Biochemist: What are we starting from?

Structural biologist: A nanobody and a Mycobacteriaceae ABC transporter family protein, possibly just one domain of it. The structures and all shifts in binding are computed, not measured.

Biochemist: Here is the target: MGGNDVRRYDLEDLWTVMGLVPQRGYLFSGTVESNLRYGKADATEDEMWAALEVAQAAGFVRQHAAGLQMPVSQGGINFSGGQRQRIAIARAVIRRPGIYLFDDAFSALDVRTDARLRAALREVAADATLIVVAQRISTVADADQIVVLEDGRVTATGTHAELTRRCGTYREICDSQAVFA

And the nanobody, numbered sequentially: QVQLQESGGGLVQAGGSLRLSCAASERTSLLNAMGWFRQGPGKEREFAAAINLSSGSTYYADSVKGRFTISRDNDKNTVYLQMNSLKPDDTAVYYCAAHLKFRRRGLDDESGYNYWGQGTQVTVSS

The two are predicted to dock like this:
């Protein structure tokens, strides 16, 4: 696991091999099912519910009378930002990509939902590379490698434990967010 | 978090049969498959059999094909391994394992399994 801002890649080449989840997930008008099928056109119902479960969205979709046929307005504006984001994450998961890129994708989620989603994601995406761009230390503290950026430059790399020992900038971020090594 | 409990191991004479069972505790909606791996004395752990929990499709290592049958009881979250025509080479600790949806590794690859039982000993005497 790790995080880095890599917005300068050729996005067409990246999209052939990866699941990208931008900061503001976009949903197309239709249904929850039709949005998930953009990730995998031949998805089974079991796969759709499992993807929603990983993304912590199954609860609110199941509570709606229409279930997977729950309507989605253009841009997903009939959902909260967190709900929309979780459906977008499920759409990425159902594709089973070899590389995930999460571009500040968890910031709209409350801390508990974020933690549960990332724990479930680590289990199902264990065979994939996860690249996470984030501002919250809690989002990246368990990463295999953390890259610290200052003014667009890499100033340190390492695990959470290493960076708390040797990177003053990283420690300042931890202290400001009340995260301790 | 899925907990797996094996049972049914023991001592049996060559040519005999045993039936192993493995019960999964929870989280069946994310489960893709359950399988059995075995580790004989001085050997690496190896794939024996797996079953997809949704489709019922079964998979076997060549060394057990025709002698072992894997089956499921989804009502009890349980899979079974019926082992017939047992040979001394089948002596091993047998581990139940659970494979989650969206994993990219195949059912015969132990690194693709998320949860493991503690194992049950099967000993086949000459």
């Amino acid at each position: 696991m790790g995080g880095n801002d890599v917005r300068r890649y050729d996005l067409e080449d990246l999209w052939t091999v990866m699941g990208l989840v931008p900061q503001r997930g976009y949903l197309f008008s239709g249904t929850v099912e039709s949005n998930l099928r953009y990730g995998k056109a031949d998805a089974t119902e079991d796969e759709m519910w499992a993807a929603l479960e990983v993304a912590q969205a199954a609860g609110f979709v199941r509570q709606h009378a229409a279930g997977l046929q729950m309507p989605v307005s253009q841009g997903g504006i009939n959902f909260s930002g967190g709900q929309r984001q979780r459906i977008a994450i499920a759409r990425a998961v159902i594709r089973r990509p070899g590389i995930y890129l999460f571009d500040d994708a968890f910031s709209a989620l409350d801390v508990r939902t974020d933690a549960r989603l990332r724990a479930a994601l680590r289990e199902v995406a264990a065979d994939a590379t996860l690249i996470v761009v984030a501002q919250r230390i809690s989002t990246v503290a368990d990463a295999d490698q953390i890259v610290v950026l200052e003014d667009g430059r890499v100033t340190a790399t390492g695990t959470h434990a290493e960076l708390t020992r040797r990177c003053g900038t990283y420690r300042e971020i931890c202290d400001s967010q009340a995260v301790f090594a | 978090q899925v907990q797996l409990q094996e049972s049914g191991g023991g001592l049996v004479q060559a040519g005999g049969s045993l039936r192993l069972s493995c019960a999964a505790s929870e989280r069946t909606s994310l489960l893709n498959a359950m399988g059995w791996f075995r580790q004989g004395p001085g050997k690496e752990r190896e794939f024996a059999a797996a079953i997809n929990l949704s489709s019922g499709s079964t998979y076997y290592a060549d060394s057990v094909k025709g002698r072992f049958t894997i089956s499921r009881d989804n009502d009890k979250n349980t899979v079974y391994l019926q082992m017939n025509s047992l040979k001394p080479d089948d002596t091993a600790v047998y581990y139940c394992a659970a494979h989650l949806k969206f994993r990219r590794r195949g059912l015969d690859d132990e690194s693709g399994y998320n949860y493991w039982g503690q194992g049950t000993q099967v000993t086949v005497s000459s």

How does it sit?

Structural biologist: Mostly through CDR3. Its F102 nestles among target residues including A50, A51, V54, V93, I94 and V124, while neighbouring binder residues reach the target's acidic D46, E123 and D127. CDR1 and CDR2 add smaller contacts.

Biochemist: Take the binder's K101Y. The lysine rests against target D46 and A50.

Structural biologist: Predicted affinity is higher, making this the working design. Tyrosine keeps both contacts and adds target E47. Lysine formed no salt bridge there, so a broad ring probably covers this helix better.

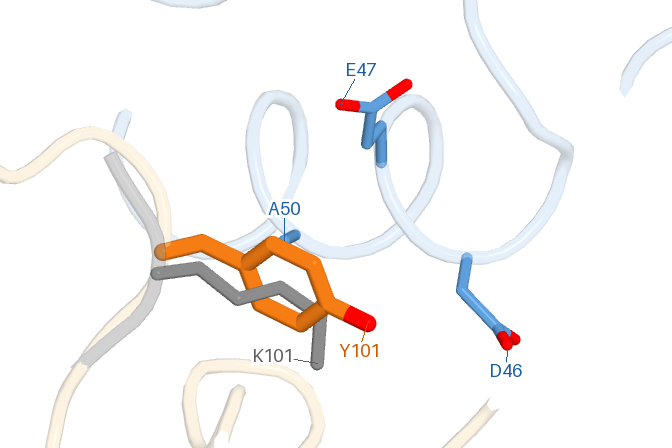
K101Y beside target D46, E47 and A50, with the old side chain gray, the new one orange and target residues blue. These views use one predicted model apiece and draw its polar contacts as dashes; the text counts only contacts that most of the models share.

Biochemist: What about S54K with N114K? The serine hydrogen-bonds to target D46, the asparagine to the backbone of target E123.

Structural biologist: The variant is far less likely to bind, by the model, and has no reliable pose. Long lysines may not reproduce those short-range bonds, but either substitution could be responsible.

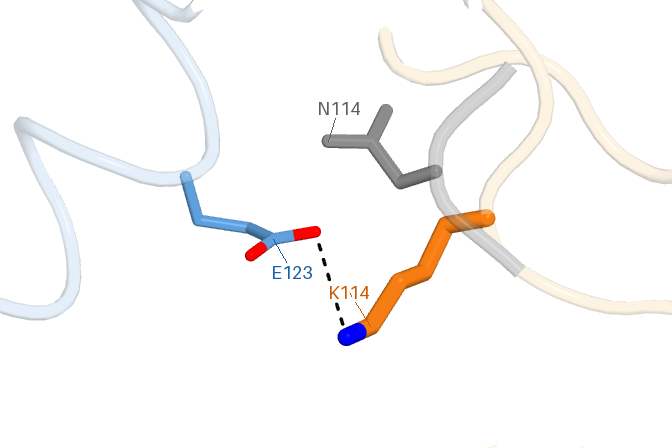
N114K near target E123.

Biochemist: And N114Q alone, lengthening the amide that bonds to target E123?

Structural biologist: That is predicted to destabilize the complex greatly. Glutamine touches E123 without the hydrogen bond, and contacts shift elsewhere, with binder F102 losing target I94. Asparagine's exact reach seems to matter.

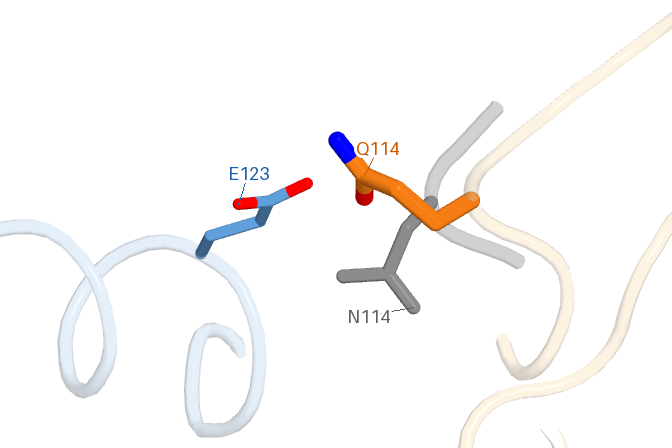
N114Q near target E123.

Biochemist: In CDR1, L30 leans on target A50 and E53. What does L30K do?

Structural biologist: The modelled interaction gets much weaker. Lysine gains a salt bridge to target E123 and a backbone hydrogen bond to E53, but leaves A50. Those polar gains apparently cannot replace nonpolar packing.

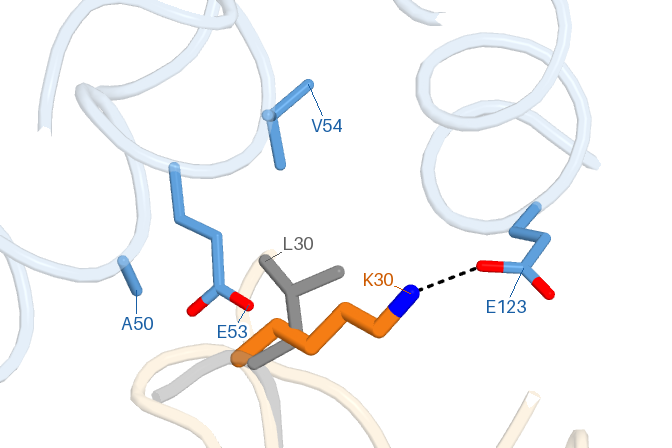
L30K with target A50, E53, V54 and E123.

Biochemist: Now R104L. The arginine lies along target R96, P97 and G98, hydrogen-bonding to R96's backbone and, through its own backbone, to D127.

Structural biologist: It is predicted to stabilize the complex and is carried forward. Leucine keeps the D127 bond and packs against target R96, D127 and A128. Removing a positive charge beside R96 plausibly relieves repulsion.

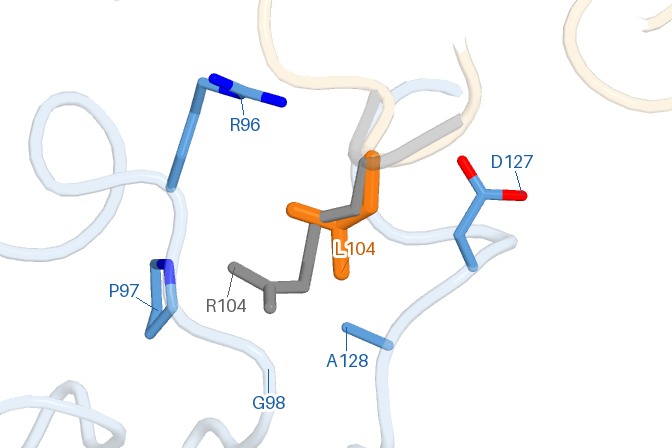
R104L with target R96, P97, G98, D127 and A128.

Biochemist: H99 makes no consistent contact with the target. How does H99K fare?

Structural biologist: It scores far below the working design, with no dependable placement. Contacts don't explain this; perhaps histidine supports the shape of CDR3.

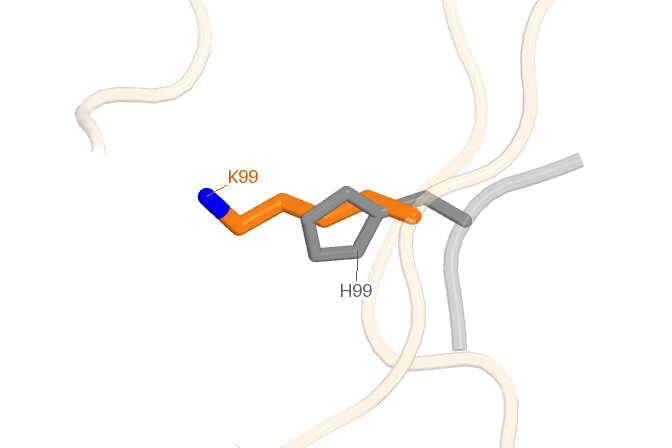
H99K, with no target residue close enough to draw.

Biochemist: Y115 hydrogen-bonds to target E123. What happens with Y115F?

Structural biologist: Predicted affinity is much lower, and the model cannot settle on a pose. Only the hydroxyl is removed, which suggests that its bond to the carboxylate is an important anchor.

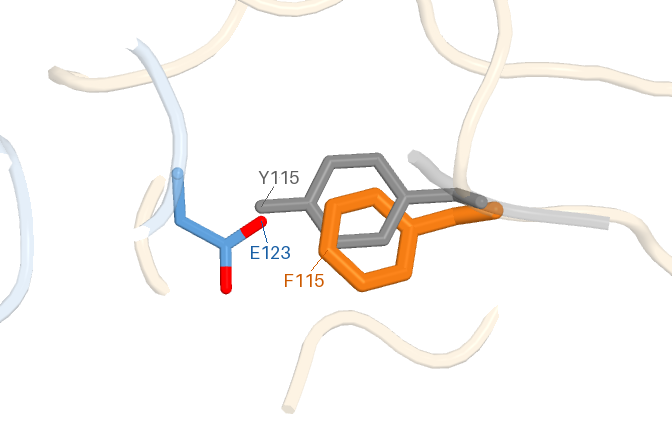
Y115F near target E123.

Biochemist: Suppose we combine Y101L and L104R. The tyrosine covers target D46, E47 and A50; the leucine meets R96, D127 and A128.

Structural biologist: The modelled interaction weakens sharply. L101 only grazes the helix, and R104 again puts like charge beside target R96. The earlier comparison at 104 suggests arginine costs something, and thinner packing at 101 may add to it.

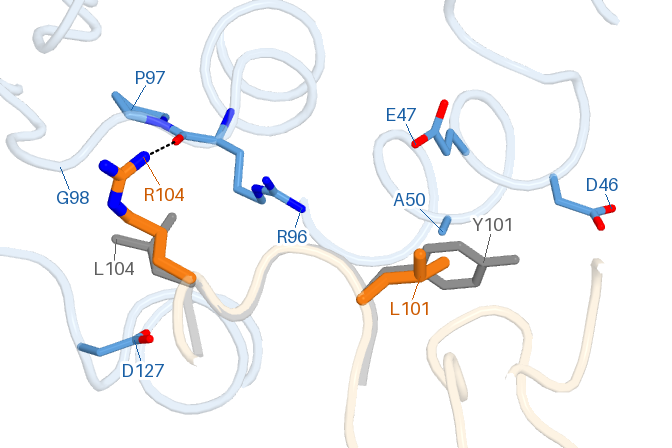
Y101L and L104R with target D46, E47, A50, R96, P97, G98 and D127.

Biochemist: How about L100K with Y115N? L100 packs against target E123 and V124, and Y115 bonds to E123.

Structural biologist: By the model, binding becomes far less likely, and no convincing pose emerges. Lysine puts charge beside a valine, and asparagine is probably too short to replace tyrosine. Their effects cannot be separated.

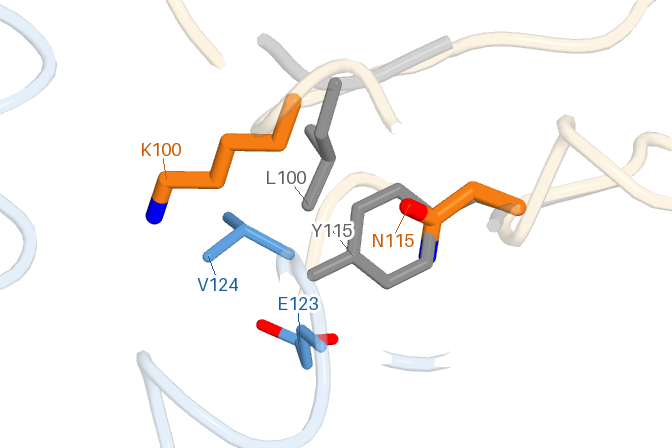
L100K and Y115N overlaid on the working design's pose, near target E123 and V124.

Biochemist: And F102E? That ring touches target A50, A51, V54, V93, I94, R96 and V124.

Structural biologist: The prediction is a strongly destabilized complex, without a trustworthy pose. Burying a carboxylate in this largely hydrophobic pocket would cost both packing and hydration.

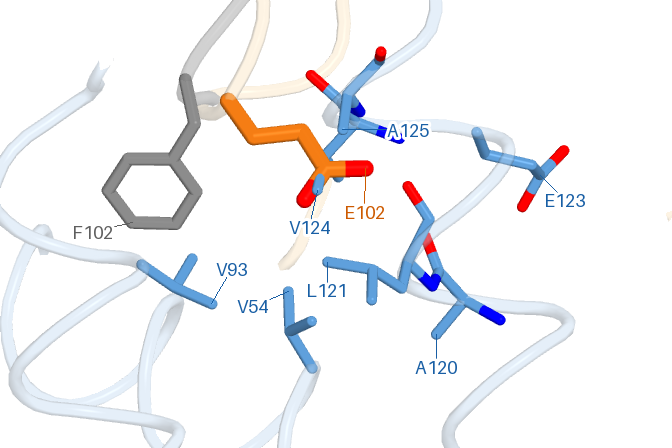
F102E overlaid on the working design's pose, with target V54, V93, A120, L121 and E123 to A125.

Biochemist: R105 forms a salt bridge with target D127. What about R105Y?

Structural biologist: It scores well below the working design, and its placement is uncertain. A rigid, neutral ring probably suits the aspartate less than a flexible, positive side chain.

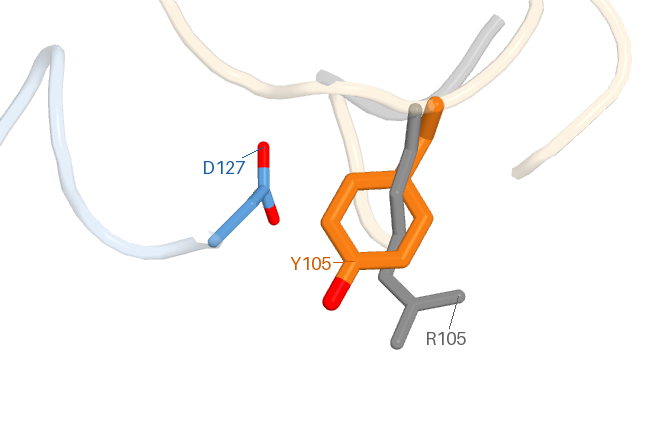
R105Y overlaid on the working design's pose, near target D127.

Biochemist: Consider R103Y with Y115L. R103 bridges to target D127, touches V124 and bonds through its backbone to R96; Y115 bonds to E123.

Structural biologist: Predicted affinity falls steeply, leaving no reliable pose. Tyrosine cannot form the salt bridge, nor leucine the hydrogen bond. Since losing the hydroxyl at 115 already scores badly, this says little about 103 itself.

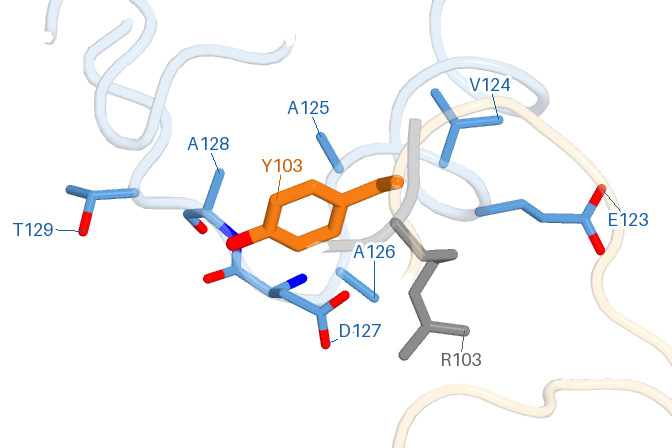
R103Y overlaid on the working design's pose, with target residues E123 through T129.

Biochemist: What of L104P? Leucine packs against target R96, D127 and A128, with its backbone bonded to D127.

Structural biologist: The variant is much less likely to bind, by the model, which finds no clear arrangement. Proline lacks a backbone NH and constrains the loop, so it may break the D127 bond that both arginine and leucine make.

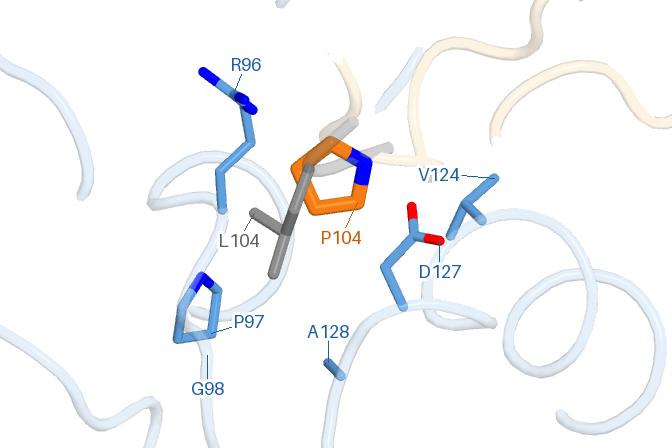
L104P overlaid on the working design's pose, with target R96, P97, G98, V124, D127 and A128.

Biochemist: Back at the arginine paired with target D127, what does R105K do?

Structural biologist: Predicted affinity is about unchanged, so arginine stays. Lysine touches D127 and makes a backbone hydrogen bond, though no salt bridge appears. Positive charge nearby may be enough.

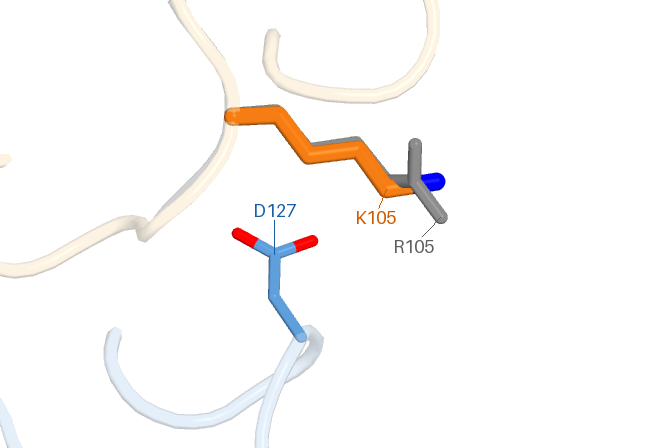
R105K near target D127.

Biochemist: And L30I? In the working design, leucine touches target A50, E53 and V54.

Structural biologist: It scores about level, and leucine is retained. Isoleucine keeps A50 and E53 but not V54, while binder S29 settles against target W49. Either branched nonpolar side chain seems adequate.

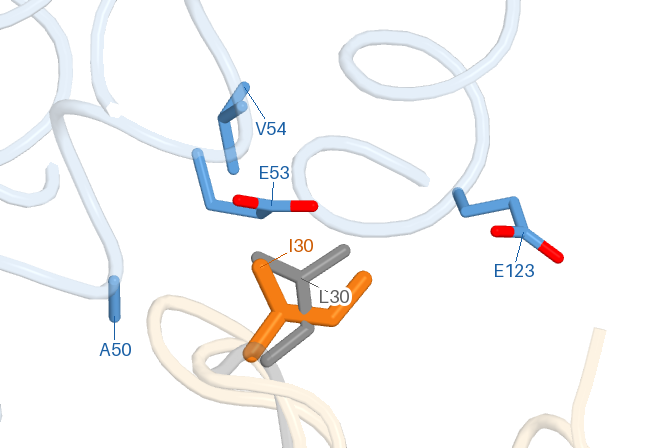
L30I with target A50, E53, V54 and E123.

Biochemist: Take L100A with Y115R, changing the leucine on target E123 and V124 and the tyrosine bonded to E123.

Structural biologist: The modelled interaction gets far weaker, with no credible pose. Alanine offers less packing surface, and arginine may not match tyrosine's geometry despite complementing E123's charge. Neither can be singled out.

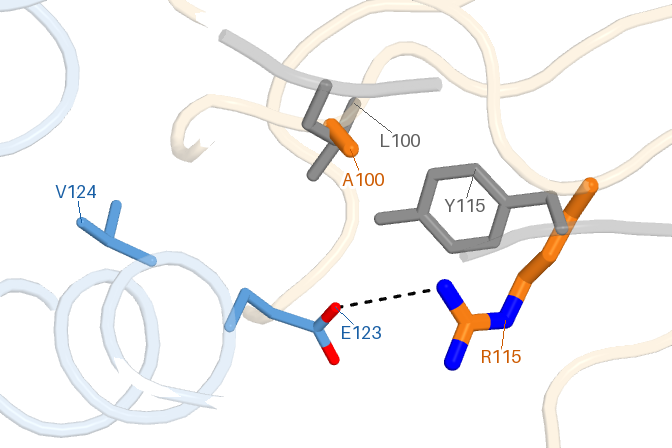
L100A and Y115R near target E123 and V124.

Biochemist: What about S29T with N52E? S29 brushes target W49, A50 and E53, while N52 has no lasting target contact.

Structural biologist: Predicted affinity is higher, so both join the working design. T29 makes the same light contacts and also grazes target R62; E52 still makes no steady contact. That hardly explains the gain, and neither substitution can take sole credit.

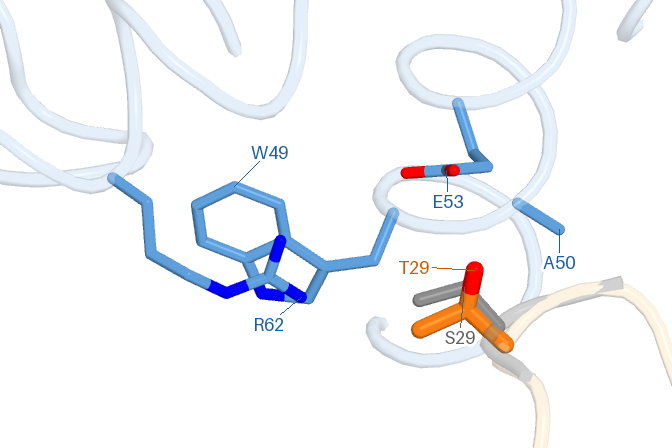
S29T with target W49, A50, E53 and R62.

Biochemist: Which design comes out best overall?

Structural biologist: The one carrying S29T, N52E, K101Y and R104L. It scores far above the start, with a confidently predicted interface.

Its sequence is: QVQLQESGGGLVQAGGSLRLSCAASERTTLLNAMGWFRQGPGKEREFAAAIELSSGSTYYADSVKGRFTISRDNDKNTVYLQMNSLKPDDTAVYYCAAHLYFRLRGLDDESGYNYWGQGTQVTVSS

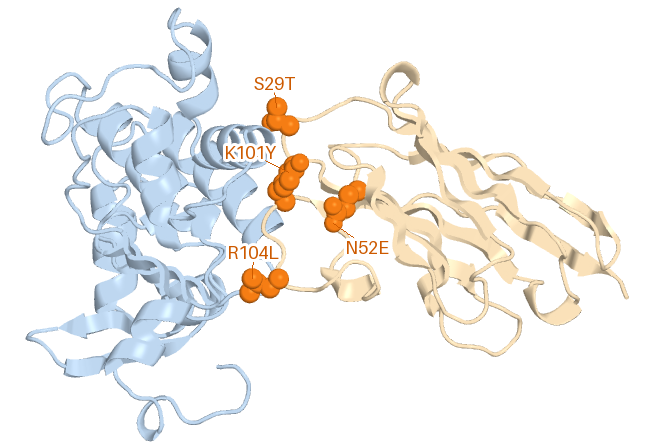
The final complex, with the target pale blue, the binder pale orange and side chains that differ from the start as orange spheres.

Biochemist: So what does this target want from a binder?

Structural biologist: The predictions favor a CDR3 with F102 in the hydrophobic pocket, tyrosine at 101 against the target helix, and leucine at 104 beside target R96, its backbone free to bond to D127. They favor Y115's hydroxyl and N114's short amide at target E123, arginine or lysine at 105, and leucine or isoleucine at 30. H99 is worth keeping despite its lack of contacts. Binder S54, L100 and R103 also hold the modelled interface, though none is varied alone.

Avoid charge at 30 or 102, arginine or proline at 104, and tyrosine at 105. Above all, don't add positive residues simply because the site is acidic: the predictions reward packing and well-placed hydrogen bonds more consistently than extra charge.